# Designing an antibody Fv against a Cupriavidus YCII-related protein

A proline, set in a helical stretch between a leucine and a glutamate, is the most distinctive residue at this site on a YCII-related domain-containing protein from Cupriavidus. Its ring offers a small, rigid, nonpolar surface right beside a negative charge.

Target sequence: MPTVIRAYFRTGIAAARLQHRPDHIRHIAAHLPEIVCAGALCDEAQAPRGLFLAVQGDSAQARALIESDPYHRAGLFERVETEPFLQFVPHANPRLLDEELERALQSAAAAAT

Starting Fv: VH: QVQLQESGPGLVKPSETLSLTCTVSGFSSDKYQYHWVRQAPGKGLEWLGVIVGLSITDYNTPFTSRLTISVDTSKNQFSLKLSSVTAADTAVYYCARWGRSGFIHWGQGTLVTVSS VL: EIVLTQSPDFQSVTPKEKVTITCRASQSVAIFLHWYQQKPDQSPKLLIKHASTLASGIPSRFSGSGSGTDFTLTINSLEAEDAATYYCQQMLEFPVTFGQGTKLEIK

Modelled complex:
């Protein structure tokens, strides 16, 4: 089961973020096989306000990954949150939605009786 | 089933360019990283560099001026070129794939000898 | 660059004994340290990923522990087939680095 990471930048760090961004990208590249998906969280003006990552492994592995990030090492995050994540789409099992639908139809039929 | 196979000349003259190709069954530059590692006779493993995706490369510090790693997706291959070789570049050269399970998949290795 | 230092460089061991190999990183690699076994004329074989996770198909006599800078590979009851050279490797950041290796041989 993957883990979601939400890491939120402190205010006033835009120059520091750009300074550390090359090393941040190298960190992401080194760990790319463990990453389900990743991107920047942005405000309405599309300015980065944080990172979102879904990573393979439990919360301890996810924390190890984000705490090793150059942005974290530079103290740029004010808050880091992790949660277990049950991924439906995209998924390595191409029949996952079909299987989940069948289970849901069975449960709905049982509840109607 | 994943297989990696190194190919290229086993003998290279000093000052020339060492050129190797790794052919990969199940090549996928969006899921995996492709690395070159070498091992001099009787010595330890030495990482040379990586290509991530089609063009993001990183090279070990001693090789930054001499090493090029590239991908040809149409042939399911990635390649190594090491210029200006000396006897110190004599080694077994491995290609390896990095994925979620780590370096599980390696080529069998090819010995390259740098000699007049 | 993160330097990995293994200890010992060489160890001669009696079968059935417990073997411990250490790897020390020059700076924290968190849990992004991996262990490999290499026999003569063969490619390296992954034993342990992420400090302590046993790779698929590896016997349970192998185990790994540690985080940060200090890591240990343990072979709990050495078998003759375990004679090999062992390497730690970090994948926290590029450049990827390996320890210098630990050669185990059987008495």
């Amino acid at each position: 089961m993957p883990t979601v990471i939400r890491a939120y930048f402190r205010t006033g760090i835009a120059a520091a973020r750009l300074q550390h961004r090359p090393d941040h990208i190298r960190h992401i590249a080194a760990h790319l096989p463990e990453i389900v998906c990743a991107g920047a969280l942005c405000d309405e003006a599309q300015a980065p306000r944080g990172l979102f990552l879904a990573v393979q492994g439990d919360s301890a592995q996810a924390r190890a990954l984000i705490e090793s990030d150059p942005y974290h090492r530079a103290g740029l995050f004010e808050r880091v949150e992790t949660e277990p994540f049950l991924q439906f789409v995209p998924h390595a099992n191409p029949r996952l939605l079909d299987e989940e639908l069948e289970r849901a139809l069975q449960s709905a039929a049982a509840a109607a009786t | 089933q994943v297989q990696l196979q190194e190919s290229g000349p086993g003998l290279v003259k000093p000052s020339e360019t060492l050129s190797l190709t790794c052919t990969v069954s199940g090549f996928s530059s969006d899921k995996y990283q492709y690395h070159w590692v070498r091992q001099a006779p009787g010595k330890g493993l030495e990482w040379l560099g990586v290509i991530v995706g089609l063009s993001i490369t990183d090279y070990n510090t001693p090789f930054t001026s001499r090493l090029t790693i590239s991908v040809d997706t149409s042939k399911n291959q990635f390649s190594l070129k090491l210029s200006s070789v000396t006897a110190a570049d004599t080694a077994v050269y491995y290609c390896a794939r990095w994925g979620r399970s780590g370096f599980i998949h390696w080529g069998q290795g090819t010995l390259v000898t740098v000699s007049s | 660059e993160i330097v990995l230092t293994q200890s010992p460089d060489f160890q001669s061991v009696t079968p059935k004994e417990k073997v411990t190999i250490t790897c020390r990183a020059s700076q924290s690699v968190a849990i992004f340290l991996h262990w490999y076994q290499q026999k003569p004329d063969q490619s390296p074989k992954l034993l342990i990923k992420h400090a302590s996770t046993l790779a698929s198909g590896i016997p349970s006599r192998f185990s790994g522990s540690g985080s940060g800078t200090d890591f240990t590979l343990t072979i709990n009851s050495l078998e003759a087939e375990d004679a090999a050279t062992y390497y730690c490797q970090q994948m926290l950041e590029f450049p990827v680095t390996f320890g210098q290796g630990t050669k185990l041989e059987i008495k």

The structures and binding outcomes described here are all computed predictions, with no measurements behind them. Numbering runs sequentially along each chain and follows no antibody scheme. Binder residues are marked heavy or light, and all others belong to the target.

In the starting model, heavy W98 and R100 of CDR-H3 lay against the proline, target P33, with the arginine also reaching target Q56. Heavy Q33 hydrogen-bonded to the backbone of target A29 and A30, light F94 covered both alanines, and heavy V52 touched the first. Light A30, I31 and F32 lined the target helix carrying Q61, A64 and L65. Light H50 hydrogen-bonded to target E34, and the backbone of light L92 to target H31. Salt bridges joined heavy D58 to target R26 and light E93 to target R73.

A script chose the mutations, applying each round to the best design so far, called the reference.

## Round 1: heavy Q33G and light F32L

Heavy Q33G in CDR-H1, together with light F32L in CDR-L1, was disfavored by the calculation. The glutamine had hydrogen-bonded to the backbone of target A29 and A30, while the phenylalanine had rested on target H31, A64 and L65.

The variant could not be placed reliably, so its contacts were unknown. Glycine has no side chain to make those hydrogen bonds, and leucine lacks a flat aromatic face, so either loss could have mattered. The starting design remained the reference.

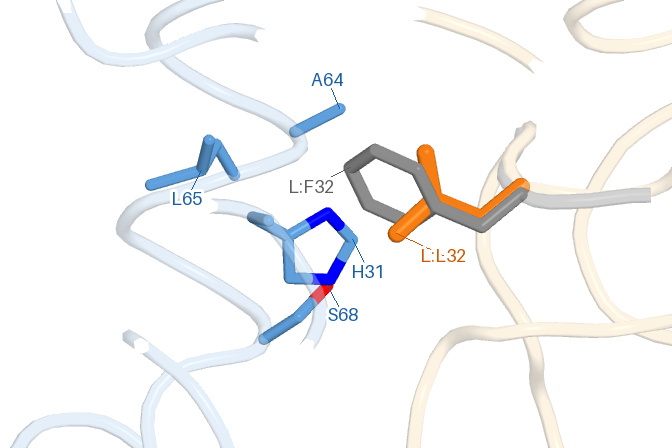
Light F32L near target H31, A64, L65 and S68, with the variant laid onto the earlier pose, the old side chain gray, the new one orange and target residues blue. Throughout, dashed lines are the polar contacts of just the one model drawn; the text counts only contacts that most of the models share.

## Round 2: heavy D58E and heavy S101N

Heavy D58E in CDR-H2 and heavy S101N in CDR-H3 were together predicted to improve binding. The glutamate kept the aspartate's salt bridge to target R26 and also packed against that arginine, plausibly because an extra methylene gave it more reach.

Neither serine nor asparagine at heavy 101 made a consistent target contact. The visible gain was therefore at heavy 58, although the paired mutations could not be credited separately. Both were carried forward.

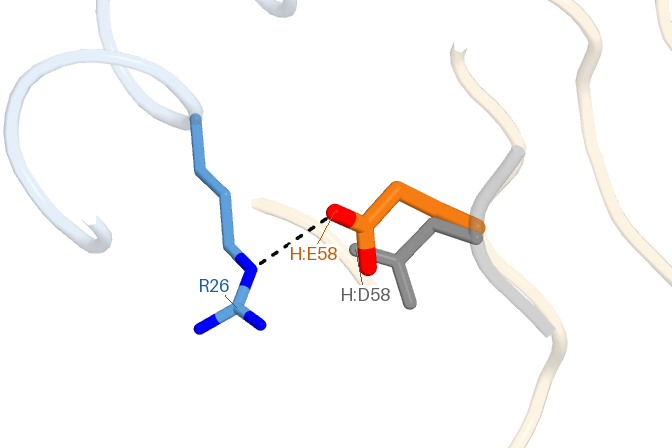
Heavy D58E beside target R26.

## Round 3: heavy K31V and heavy W98F

With heavy K31V in CDR-H1 and heavy W98F in CDR-H3, predicted binding was essentially unchanged. The lysine had only grazed target P33, whereas the valine settled against target L32, a natural partner for an aliphatic side chain. The smaller ring at heavy 98, however, kept little of the tryptophan's contact with target P33. Light H50 also traded its hydrogen bond to target E34 for simple packing.

The gain and the losses may have cancelled, and neither mutation was kept.

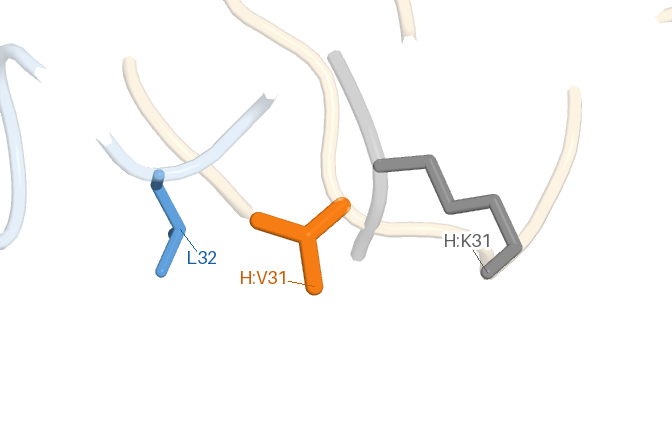
Heavy K31V next to target L32.

## Round 4: heavy G99R and heavy R100L

The adjacent CDR-H3 mutations heavy G99R and R100L gave a far poorer predicted binder. In the reference, the glycine brushed target P33, and heavy R100 now lay against target E34.

No dependable pose emerged for the variant. Replacing glycine restricts the conformations a loop can adopt, and the leucine removed a positive charge from beside an acidic residue, but both explanations were conjecture. The reference stood.

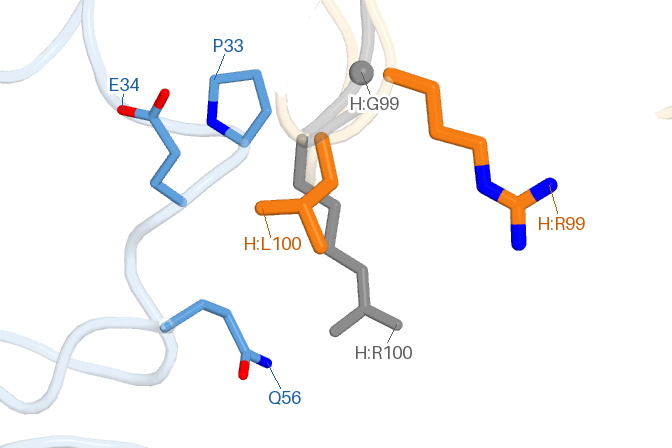
Heavy G99R and R100L with target P33, E34 and Q56.

## Round 5: heavy R100M and light F32T

For heavy R100M combined with light F32T, the predicted effect was strongly negative. The arginine's contact with target E34 and the phenylalanine's contacts with target H31, A64 and L65 were at stake, and the new complex was too uncertain to show what replaced them.

Methionine is long but uncharged, while short, branched threonine probably could not span the surface that a phenyl ring had covered. Both mutations were dropped.

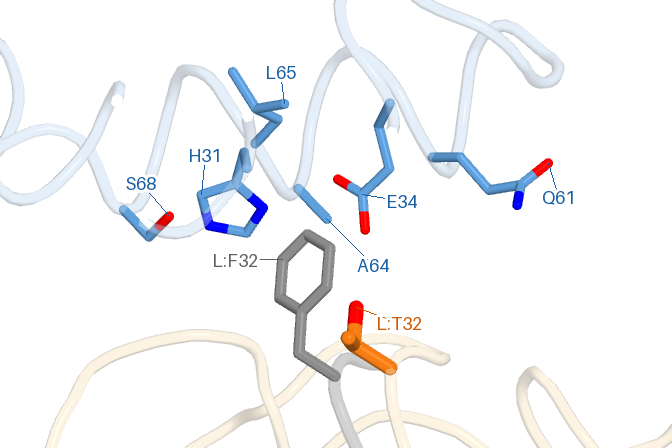
Light F32T among target H31, E34, Q61, A64, L65 and S68.

## Round 6: light I31N and light F32N

The variant carrying light I31N and F32N, neighbors in CDR-L1, underperformed badly in silico. The isoleucine had leaned on target Q61, next to the phenylalanine on target H31, A64 and L65.

Again there was no trustworthy pose. Amides are costly to bury without hydrogen-bond partners, so asparagines probably suited this partly nonpolar helix face poorly. The round 2 design remained the reference.

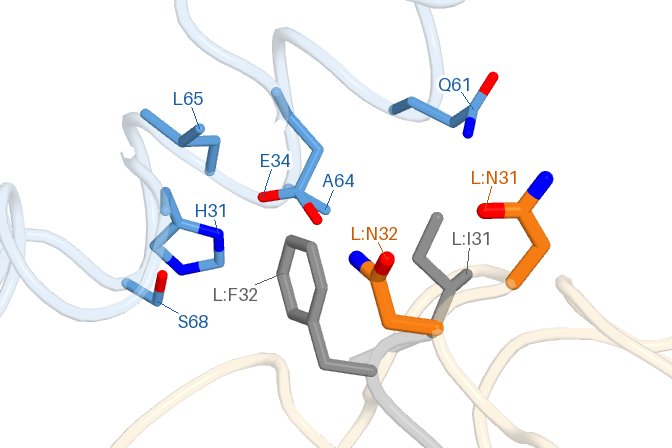
Light I31N and F32N facing target H31, Q61, A64 and L65.

## Round 7: heavy R100S and light L92T

Heavy R100S, paired with light L92T in CDR-L3, was predicted to impair binding. The serine still touched target E34 and added contact with target P33. The threonine preserved the backbone hydrogen bond to target H31 but lost the leucine's packing against target S68.

Elsewhere, light A30 gained contact with target A64, while light H50 lost its hydrogen bond to target E34. The losses apparently outweighed the new packing, and the reference was retained.

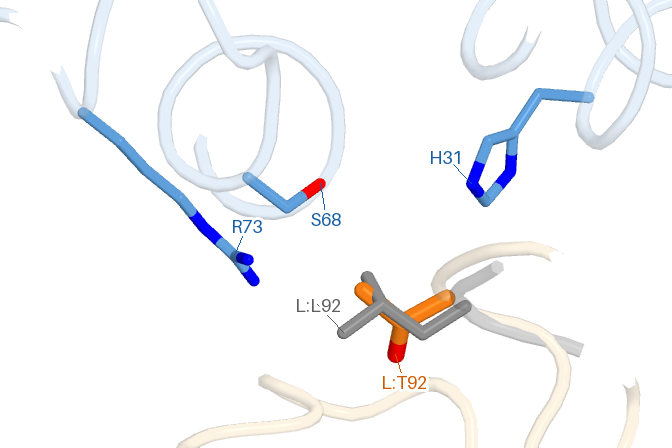
Light L92T with target H31, S68 and R73.

## Round 8: heavy K31N and heavy G102Y

Heavy K31N in CDR-H1 and heavy G102Y in CDR-H3 produced a better predicted binder. The asparagine packed against target L32, where the lysine had merely skimmed target P33. The glycine had made no lasting contact, but the tyrosine lay across target P33 and E34. Aromatic rings pair well with proline, whose ring hydrogens interact favorably with an electron-rich face.

Heavy N101, inherited from round 2, now made a backbone-to-backbone hydrogen bond with target P33 and touched target Q56. Light H50 added packing against target E34, while the salt bridge from light E93 to target R73 disappeared. Closer engagement of CDR-H3 was a plausible source of the gain, though the tyrosine was not tested alone. This design became the reference.

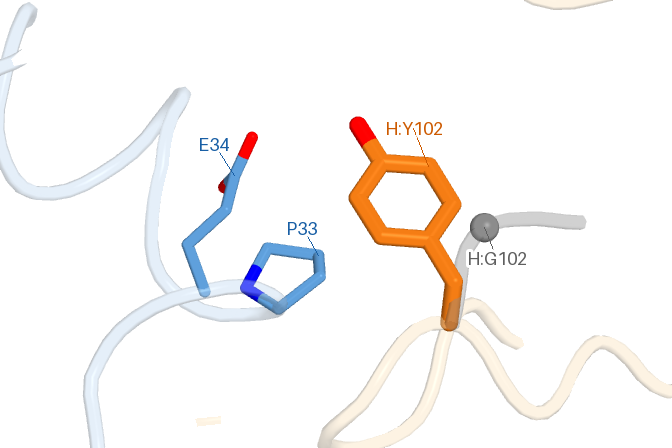
Heavy G102Y at target P33 and E34, with the old binder laid onto the new pose.

## Round 9: heavy N31F and heavy Y102R

At the same two positions, heavy N31F and Y102R were disfavored by the calculation. The phenylalanine gave up the asparagine's packing against target L32 for glancing contacts with target L32, I35 and V36. The arginine formed a salt bridge to target E34, but the tyrosine's packing was gone, and heavy W98 lost its hold on target P33 too.

This suggested that a charge pair could not make up for reduced cover over the leucine and proline. The round 8 design stayed in place.

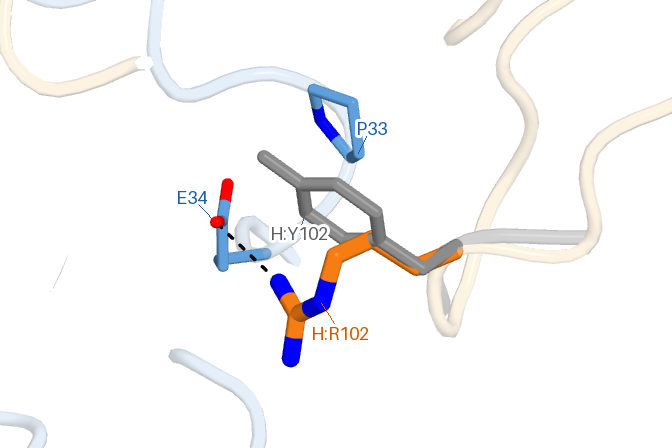
Heavy Y102R alongside target P33 and E34.

## Round 10: heavy G99R and light T53S

Heavy G99R returned with light T53S in CDR-L2, and the predicted effect was negative. The arginine did no more than brush target P33, as glycine had, and the serine lost the threonine's faint contact with target Q61.

Larger changes appeared at unmutated positions. Heavy R100 reached target I35 and hydrogen-bonded to the backbone of target V36, and light F32 met target E34. Meanwhile, heavy N31 and W98 lost their packing against target L32 and P33, respectively. Added bulk may have rearranged CDR-H3 at the expense of more useful contacts. Neither mutation was adopted.

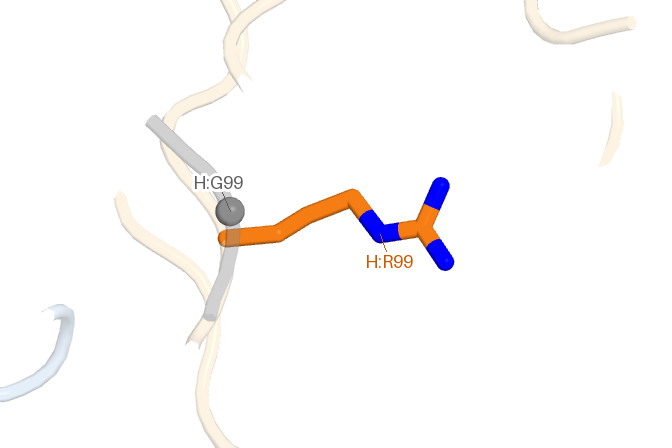
Heavy G99R, with no target residue near enough to be drawn.

## Round 11: heavy V52L and heavy R100W

Heavy V52L in CDR-H2 and heavy R100W in CDR-H3 were predicted to impair binding severely. The valine had sat against target A29, whereas the arginine in this reference only grazed target P33.

The variant's placement was unreliable. Both mutations added bulk, so crowding was possible, but there were no new contacts to confirm it. The reference was unchanged.

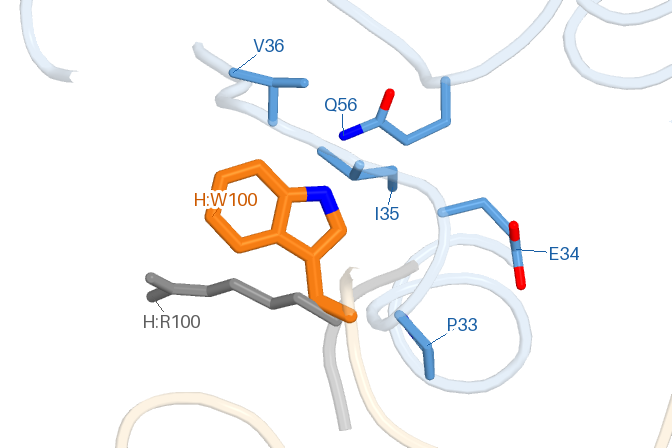
Heavy R100W near target P33, E34, I35, V36 and Q56.

## Round 12: heavy R100W and light I31V

Heavy R100W, this time with light I31V, was strongly disfavored by the calculation. In place of the arginine's marginal contact with target P33, the tryptophan packed against target V36 and Q56. The shorter valine kept target Q61 but no longer reached target A64. Heavy N31 lost its packing on target L32, while target E34 gained a hydrogen bond from heavy Y102 and contact with light F32.

These exchanges did not explain so large a drop. Two very poor results with different partners cast suspicion on the tryptophan, and the variant was set aside.

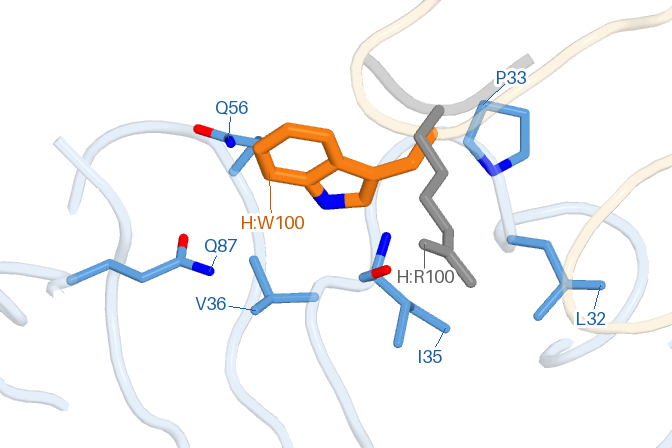
Heavy R100W with target L32, P33, I35, V36, Q56 and Q87.

## Round 13: heavy F103K and light A30S

The design with heavy F103K in CDR-H3 and light A30S in CDR-L1 outperformed the reference in silico. Neither residue at heavy 103 held a persistent target contact. At light 30, the alanine had lightly touched target A64, and the serine just reached both target A64 and S68.

The contacts offered little explanation, although an indirect effect on loop shape or charge was conceivable. Both mutations entered the new reference.

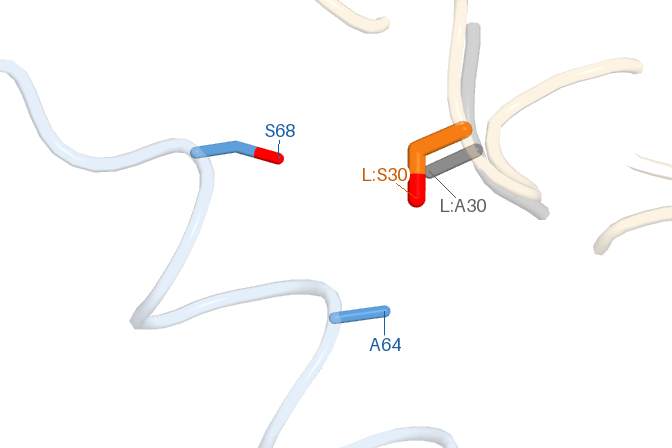
Light A30S beside target A64 and S68.

## Round 14: light I31R and light F32Y

Light I31R and F32Y in CDR-L1 made a much poorer predicted binder. The arginine stayed against target Q61 and formed a salt bridge to target D58. The tyrosine retained target H31 and L65, added target E34 and Q61, and hydrogen-bonded to the latter's backbone. Unlike their predecessors, however, neither packed against target A64.

Farther away, light F94 lost target A29, heavy E58 gained packing against target R26, and heavy N101 switched from packing to hydrogen bonding with target Q56. The new polar interactions may not have repaid their desolvation cost and the uncovering of the alanines. The round 13 design remained the reference.

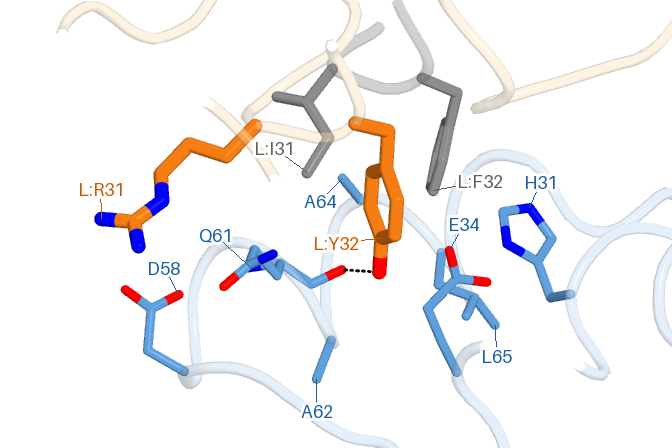
Light I31R and F32Y among target H31, E34, D58, Q61, A64 and L65.

## Round 15: light M91I and light L92S

With light M91I and L92S in CDR-L3, the Fv underperformed in silico. Isoleucine, like methionine, only skimmed target A30 and H31, and serine kept the leucine's backbone hydrogen bond to target H31. Heavy Y102 exchanged packing against target E34 for a hydrogen bond.

Such small changes left the cause unclear, though the original side chains may have helped support the loop. Neither mutation was kept.

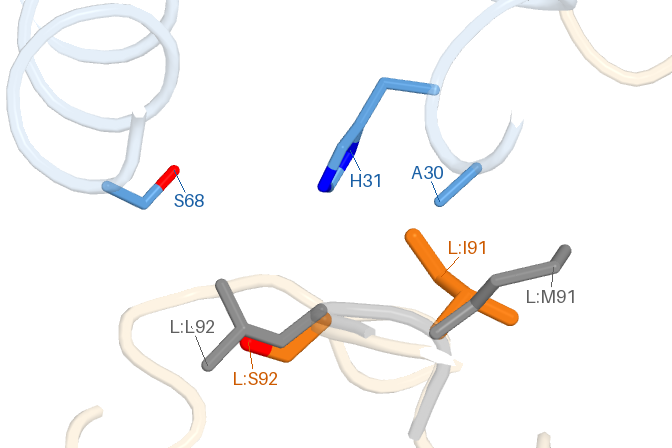
Light M91I and L92S near target A30, H31 and S68.

## The final design

The best design overall came from round 13: VH: QVQLQESGPGLVKPSETLSLTCTVSGFSSDNYQYHWVRQAPGKGLEWLGVIVGLSITEYNTPFTSRLTISVDTSKNQFSLKLSSVTAADTAVYYCARWGRNYKIHWGQGTLVTVSS VL: EIVLTQSPDFQSVTPKEKVTITCRASQSVSIFLHWYQQKPDQSPKLLIKHASTLASGIPSRFSGSGSGTDFTLTINSLEAEDAATYYCQQMLEFPVTFGQGTKLEIK

It carried heavy K31N, D58E, S101N, G102Y and F103K, along with light A30S, and was a far better predicted binder than the starting Fv. Its interface was modelled with confidence and included a hydrogen bond from light T53 to target Q61. The packing of heavy N31 against target L32, seen in round 8, was not among its firm contacts.

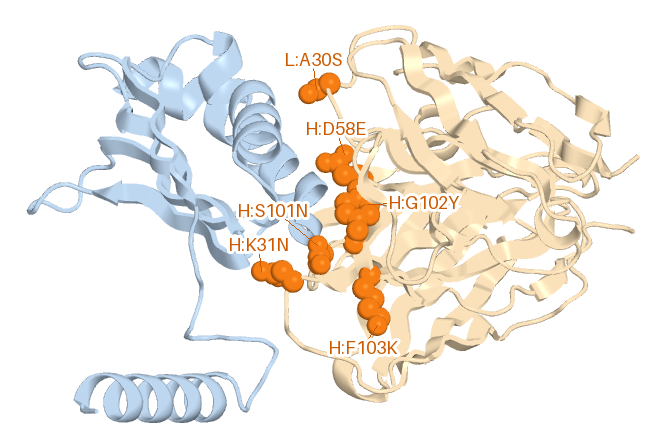
The whole final complex, with the target pale blue, the binder pale orange and side chains that differ from the start as orange spheres.

## What this target wants from a binder

The predictions favored aromatic cover over target P33, supplied by heavy W98 and Y102, with the backbone of heavy N101 hydrogen-bonded alongside. They also favored nonpolar side chains against the helix bearing target Q61, A64 and L65, namely isoleucine at light 31 and phenylalanine at light 32. Every variant that replaced either was disfavored, even one with tyrosine at light 32.

Around these patches, the preferred design used a long acid at heavy 58 for target R26, an amide at heavy 33 for the backbone of target A29 and A30, and light H50 for target E34. Nonpolar heavy V52 and light F94 covered that alanine patch. Leucine remained preferred at light 92, although its hydrogen bond to target H31 came from the backbone.

The calculations argued against arginine at heavy 99, small or polar residues at light 32, and replacing heavy R100, however modest its contacts looked. Since all mutations came in pairs, these preferences were inferences. Across the run, new salt bridges did not improve predicted binding when they came with lost packing on the target's proline or alanines.